Engineer: Our minibinder covers a mostly helical surface of a Terriglobia cytochrome c, where hydrophobic patches lie among polar and charged side chains.
The target is MSLRLIAFLAAACAFAQPPTMKQLMLDLIHPAANDIVLLVNRGGPQNDSDWAAARRSAITLEQSATLLMQPGRARNTEDWARDTKLLGEAGSAAYRAALNKNAKALAAAAESIDNSCTVCHKQFRPDVFPRSESRGAE
The binder starts as MEFEKLLEKAEEKEKKAKEKLKDDELIEYLEEMFEDFREAFENGLFKSTKSLKKFMNFFHFQISDIVHYEIEDD

Predicted complex (target, then binder):
């Protein structure tokens, strides 16, 4: 194997930087989840533009499960894999609801999205849930 | 009246979160989130306090998650 080939491969690796967990959460997952959860709770989709936006956010969430499983990011635990699958399934359900323009299914998917965020964060970032602030009243 | 009290709580949460943030990207993201929420609120799109409270539970979680990225970066 030539020295020039080894140097070229090393340089290519130096240019490819995967997103950080912070970037993935803030640039992809938060906006997509917020769009769907807000849309459902602000009266649901009202026009084709709303449905298209929900569809795009849903596929973003579904594919984010794949990004969460990338080497160097994924925890090698059953909990990480299970929580990531919950997000992917919720995104898939939201995508199908948007394709079918099914508002009831979209609302159910939004609850699944919210639940997937909560379950994973309670296991892997529990400090975002201060004990006195969260879930104190219904 | 109930809607206005919920909005006041959300705006106070925004103010407190912004006081904890130094990273301009986190501040901008928080402000964009509140702009979308505020627009929906001002246009009367939350038809019940139950729906608004349901969104706000999720929203407060998102705000807390953003604030904790500031802490981790320090």
């Amino acid at each position: 194997m030539s020295l020039r080939l080894i140097a070229f491969l090393a340089a290519a690796c130096a240019f490819a930087q995967p997103p950080t967990m912070k970037q993935l959460m803030l640039d992809l997952i938060h906006p997509a989840a917020n769009d769907i959860v807000l849309l459902v709770n602000r009266g649901g989709p009202q026009n084709d533009s709303d449905w298209a936006a929900a569809r795009r956010s849903a596929i973003t969430l579904e594919q984010s499960a794949t990004l969460l499983m990338q080497p160097g990011r994924a925890r090698n635990t059953e909990d990480w894999a299970r929580d990531t699958k919950l997000l992917g399934e919720a995104g898939s359900a939201a995508y199908r609801a948007a394709l079918n323009k099914n508002a009831k299914a979209l609302a159910a998917a939004a609850e699944s999205i919210d639940n997937s965020c909560t379950v994973c964060h309670k296991q892997f970032r529990p400090d975002v849930f201060p004990r006195s602030e969260s879930r104190g009243a219904e | 009246m109930e809607f206005e009290k919920l909005l006041e709580k959300a705006e106070e949460k925004e103010k407190k979160a912004k006081e904890k943030l130094k990273d301009d990207e986190l501040i901008e993201y928080l402000e964009e989130m509140f702009e979308d929420f505020r627009e929906a609120f001002e246009n009367g799109l939350f038809k019940s306090t139950k729906s608004l409270k349901k969104f706000m539970n999720f929203f407060h979680f998102q705000i807390s998650d953003i604030v904790h990225y500031e802490i981790e970066d320090d």

Analyst: All structures and binding effects here are modeled estimates, untested by experiment. Each mutant is compared with the baseline, the best design so far.

Engineer: Binder Y69, in helix 3, rests against target K22, M25 and R125. Is Y69E predicted to bind more strongly?

Analyst: No, much more weakly. Glutamate forms a salt bridge with R125 but abandons K22 and M25, so charge probably cannot replace the ring's packing.

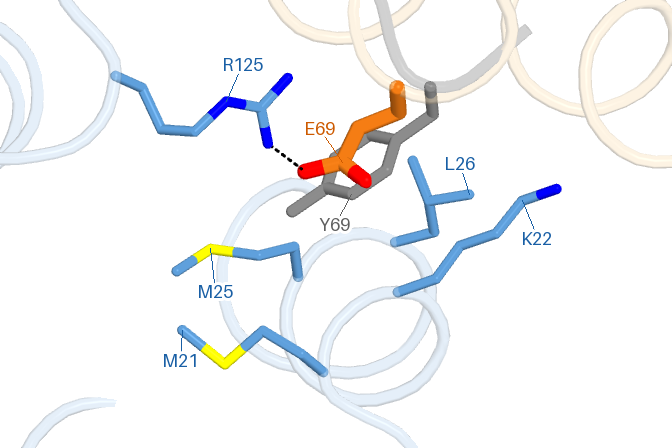
Y69E near target K22, M25 and R125, with the old side chain gray, the new orange and target residues blue. Only one of the repeated predictions is pictured each time, with dashes for its possible hydrogen bonds; the text counts only contacts that most of the models share.

Engineer: Binder D36, in helix 2, sits near the like-charged target D35, while F58, in helix 3, contacts target A33, N34, V37 and D114. Briefly, D36L/F58M and predicted binding?

Analyst: It impairs binding severely. No reliable bound arrangement emerges, and neither substitution can be blamed alone.

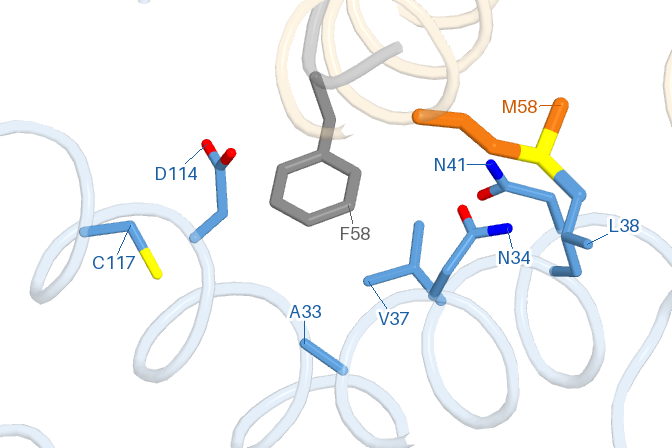
F58M near target A33, N34, V37 and D114.

Engineer: Binder S51, in helix 3, only grazes target N41. Does S51G strengthen modeled binding?

Analyst: No, binding gets weaker. Glycine also grazes N41, so the contacts don't explain it.

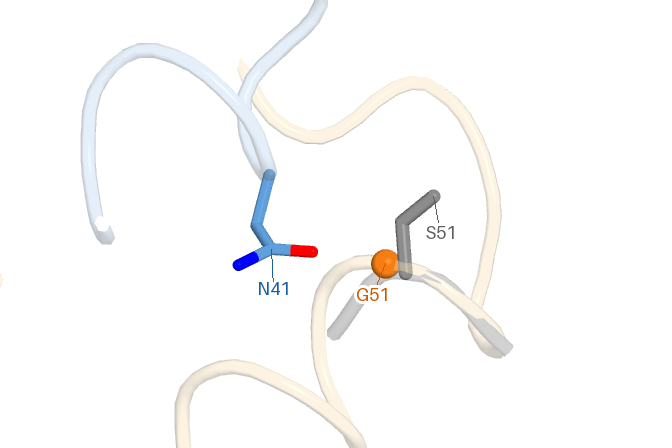
S51G beside target N41.

Engineer: Binder F61 lies against target C117, H121, V128 and F129. How does F61Q change predicted binding?

Analyst: It erodes binding sharply. Glutamine hydrogen-bonds to target T118 and H121, but this largely hydrophobic patch seems to need the ring's broad, nonpolar face.

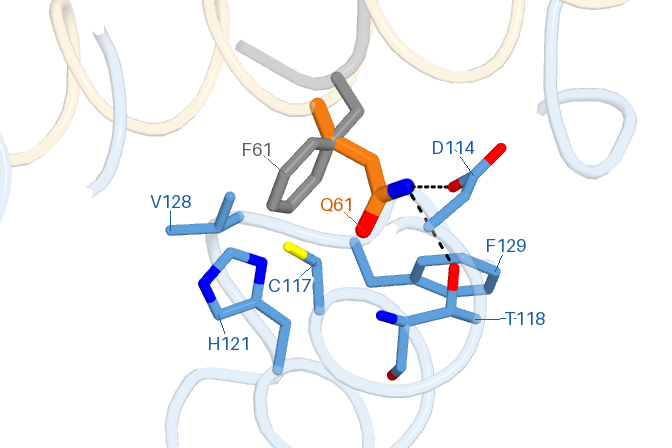
F61Q among target C117, T118, H121, V128 and F129.

Engineer: L45M/F58L changes a binder loop residue touching target R42, plus the ring over target A33 and V37. Is predicted binding lower or higher?

Analyst: Far lower, with no dependable placement of the binder. Losing F58 is a shared suspect with D36L/F58M, though still not isolated.

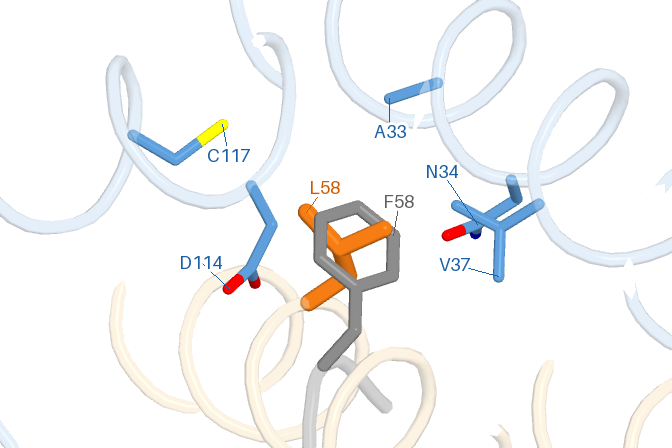
F58L near target A33, N34, V37 and D114.

Engineer: Binder E72 forms a salt bridge with target R125. Is E72D a stronger binder in the model?

Analyst: No, weaker. The bridge survives, though the shorter aspartate may make it with poorer geometry.

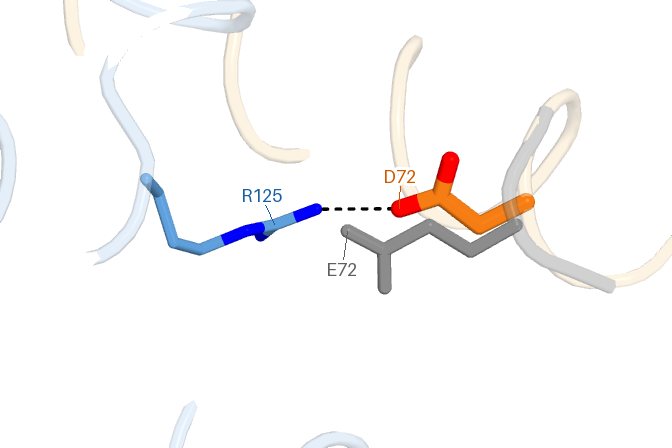
E72D beside target R125.

Engineer: Binder Y29, in helix 2, covers target L26, H30 and P31. Binder S64 touches target V128 and hydrogen-bonds to its backbone. What is predicted for Y29K/S64N?

Analyst: Impaired binding. Asparagine keeps serine's contacts, while lysine pairs with target D27 but leaves H30 and P31. That lost packing is a plausible cause, though the substitutions come together.

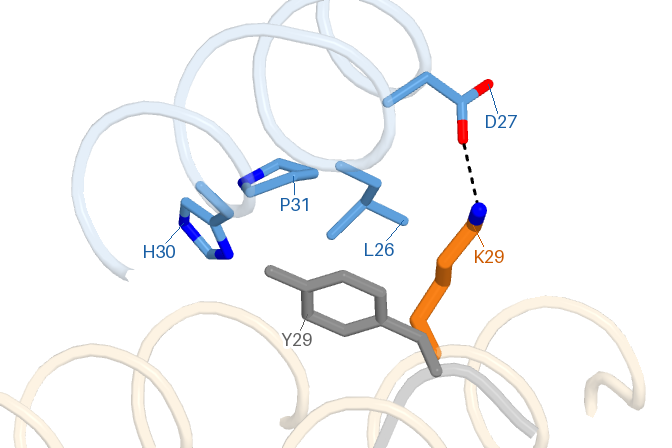
Y29K near target L26, D27, H30 and P31.

Engineer: Binder A40 touches target R42. Binder H68 contacts target D127 and V128, hydrogen-bonding to the D127 backbone. Does A40L/H68F strengthen predicted binding?

Analyst: No, binding gets much weaker. Leucine adds target N41, and phenylalanine trades D127 for R125. Binder Y29 also slips off target H30 and P31, suggesting that added bulk at either site shifts the binder.

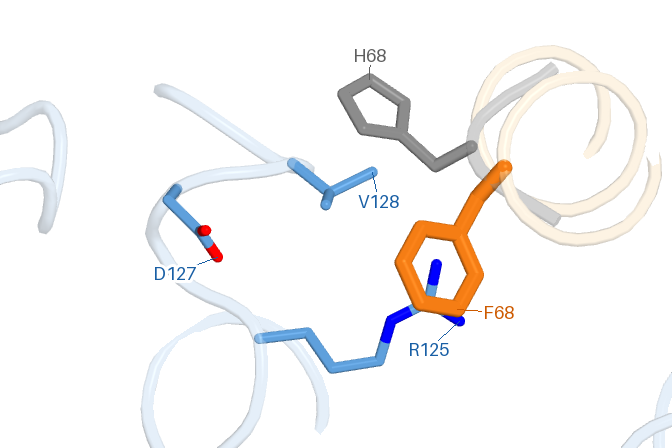
H68F near target R125, D127 and V128.

Engineer: Binder D65 hydrogen-bonds to target H30 and H121 and forms a salt bridge with R125. What does D65N do to computed binding?

Analyst: It erodes it. Asparagine hydrogen-bonds to H121 and R125, but the salt bridge and the hydrogen bond to H30 disappear. The negative charge probably matters here.

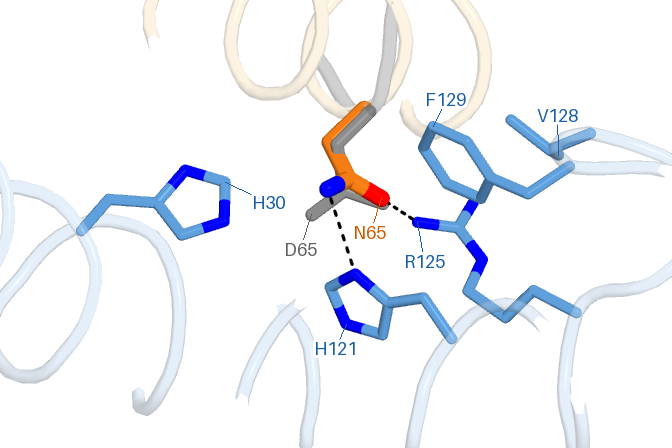
D65N among target H30, H121 and R125.

Engineer: F58N alone replaces the binder's ring over target A33, N34, V37 and D114. Is predicted binding lower or higher?

Analyst: Far lower, and no trustworthy complex emerges. This isolates position 58, where a small polar side chain presumably cannot cover the surface that phenylalanine buries.

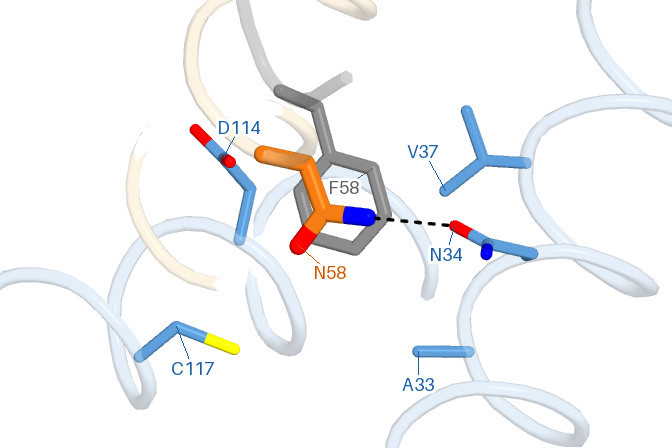
F58N near target A33, N34, V37 and D114.

Engineer: F58L/D65Q changes that ring and the aspartate linking target H30, H121 and R125. Is this mutant predicted to bind more strongly?

Analyst: No, far more weakly. Its placement is too uncertain to read contacts or divide the blame.

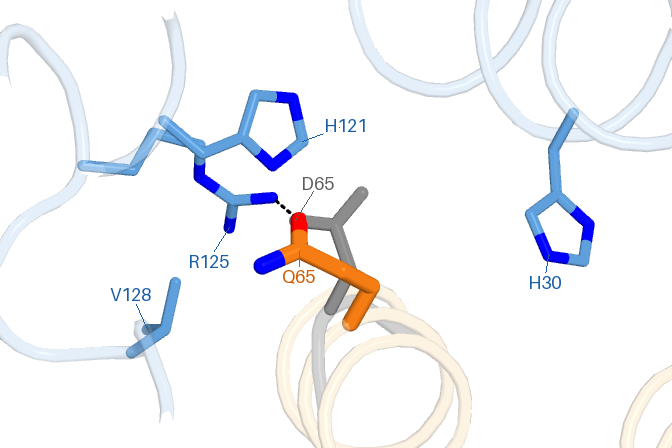
D65Q near target H30, H121 and R125.

Engineer: Binder F55 leans on target V37, L38 and N41, and H68 on target D127 and V128. Briefly, F55Y/H68Q and modeled binding?

Analyst: It improves binding, and this mutant becomes the baseline. Tyrosine keeps the ring's packing and adds a hydrogen bond to target N34, while glutamine settles against R125 and V128. Binder Q62 also switches its hydrogen bonding from target H30 to N34. A better polar fit around N34 may help, but neither substitution earns sole credit.

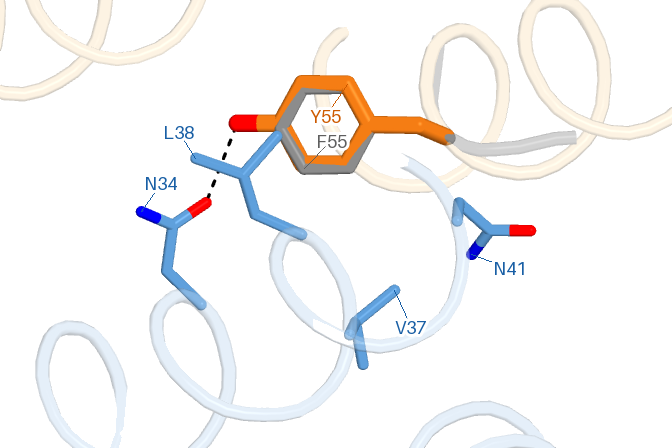
F55Y near target N34, V37, L38 and N41.

Engineer: Binder D36 now just brushes target L38, and F58 still covers target A33, N34, V37 and D114. Does D36E/F58V strengthen predicted binding?

Analyst: No, binding gets much weaker. Glutamate reaches N34 and L38 but lies near the negative target D35. Valine keeps V37 and D114 while losing A33 and N34, consistent with this site needing a large ring.

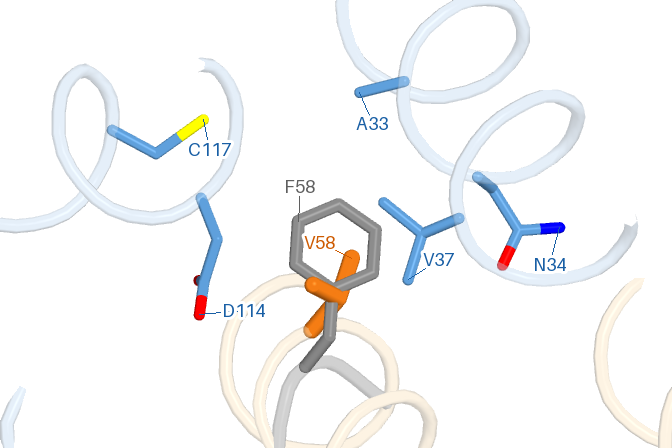
F58V near target A33, N34, V37 and D114.

Engineer: Binder S64 rests on target V128. How does S64F change computed binding?

Analyst: It leaves binding about as is, so the baseline keeps serine. The ring touches V128 and also target P130, but extra contact at this edge apparently adds little.

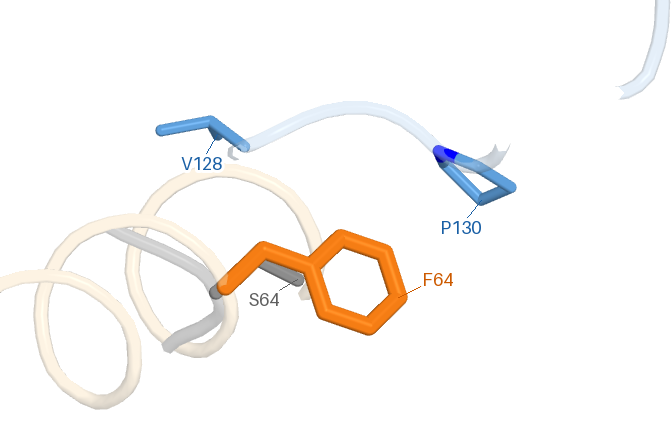
S64F beside target V128 and P130.

Engineer: In helix 2, binder M33 contacts target N34, and A40 contacts target R42. Is predicted binding lower or higher after M33E/A40G?

Analyst: Lower. Both new residues make only faint contact, and binder Y55 loses its hydrogen bond to N34. Looser packing from either substitution could be responsible.

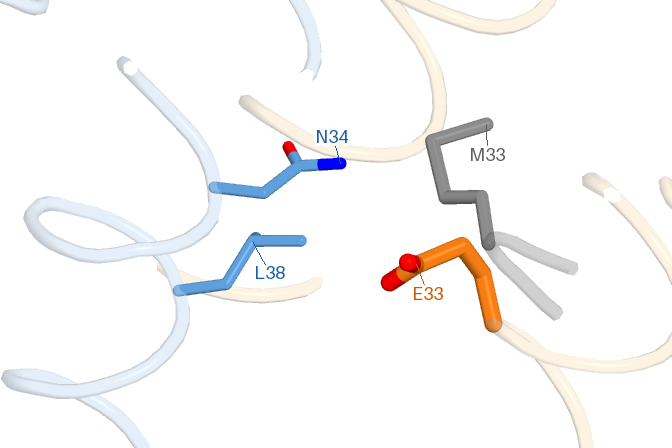
M33E near target N34 and L38.

Engineer: Binder Q62 touches target H30 and N34, hydrogen-bonding to the latter. Is Q62H a stronger binder in the model?

Analyst: No, weaker. Histidine hydrogen-bonds to H30 but loses N34. The flexible glutamine probably spans the two better.

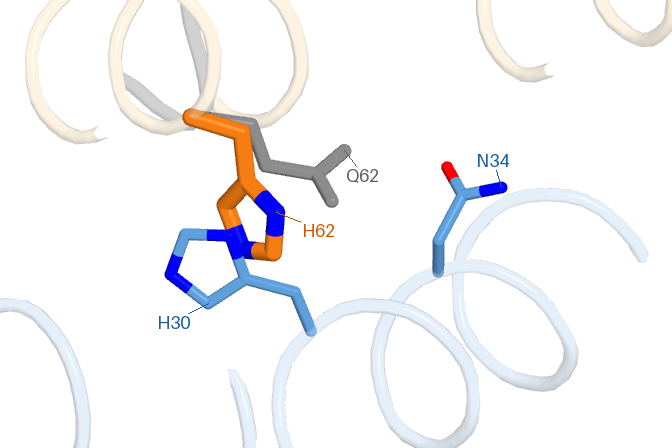
Q62H near target H30 and N34.

Engineer: In this baseline, binder S51 sits against target N41. What is the prediction for S51G here?

Analyst: Improved binding, so the glycine is kept. It scarcely meets N41, while binder Y55 shifts its packing from N41 toward N34. Removing the side chain may let tyrosine settle, but that is tentative. The same substitution weakened predicted binding in the starting design, so its effect appears to depend on context.

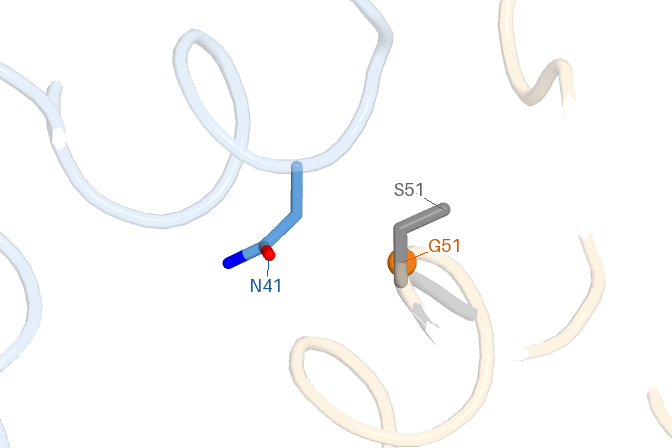
S51G beside target N41.

Engineer: Which design is best overall?

Analyst: S51G/F55Y/H68Q, which is predicted to bind far better than the start and has a confidently modeled interface.
Its sequence is MEFEKLLEKAEEKEKKAKEKLKDDELIEYLEEMFEDFREAFENGLFKSTKGLKKYMNFFHFQISDIVQYEIEDD

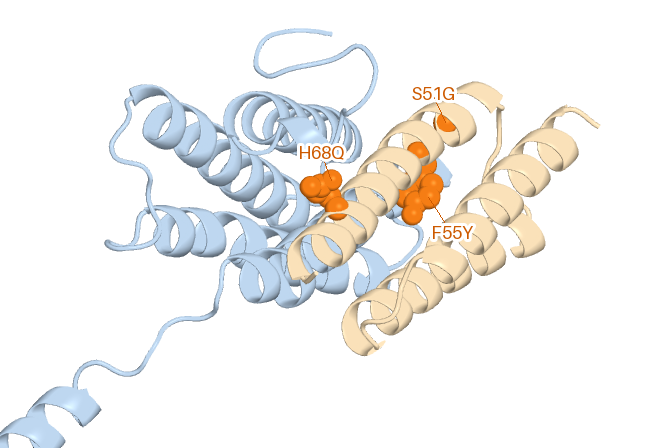
The final complex, with the target pale blue, the binder pale orange and side chains that differ from the start as orange spheres.

Engineer: What does this target want from a binder?

Analyst: The predictions favor aromatic side chains along helix 3: F58 over target A33 and V37, F61 against target C117, H121, V128 and F129, and Y69 across target K22, M25 and R125. Binder Y29 probably plays a similar role over target H30 and P31.

Among the binder's polar residues, they favor a charged D65 between target H30, H121 and R125, the longer acid E72 reaching R125, and Q62 spanning target H30 and N34. Y55 and Q68 are favored as a pair, and G51 only alongside them. Position 64 tolerates a large ring without benefit.

The predictions argue against trading the key rings for polar side chains, even when a new hydrogen bond or salt bridge appears, and against shortening E72 or neutralizing D65. Above all, they favor keeping F58, since every mutant that replaces it fares far worse.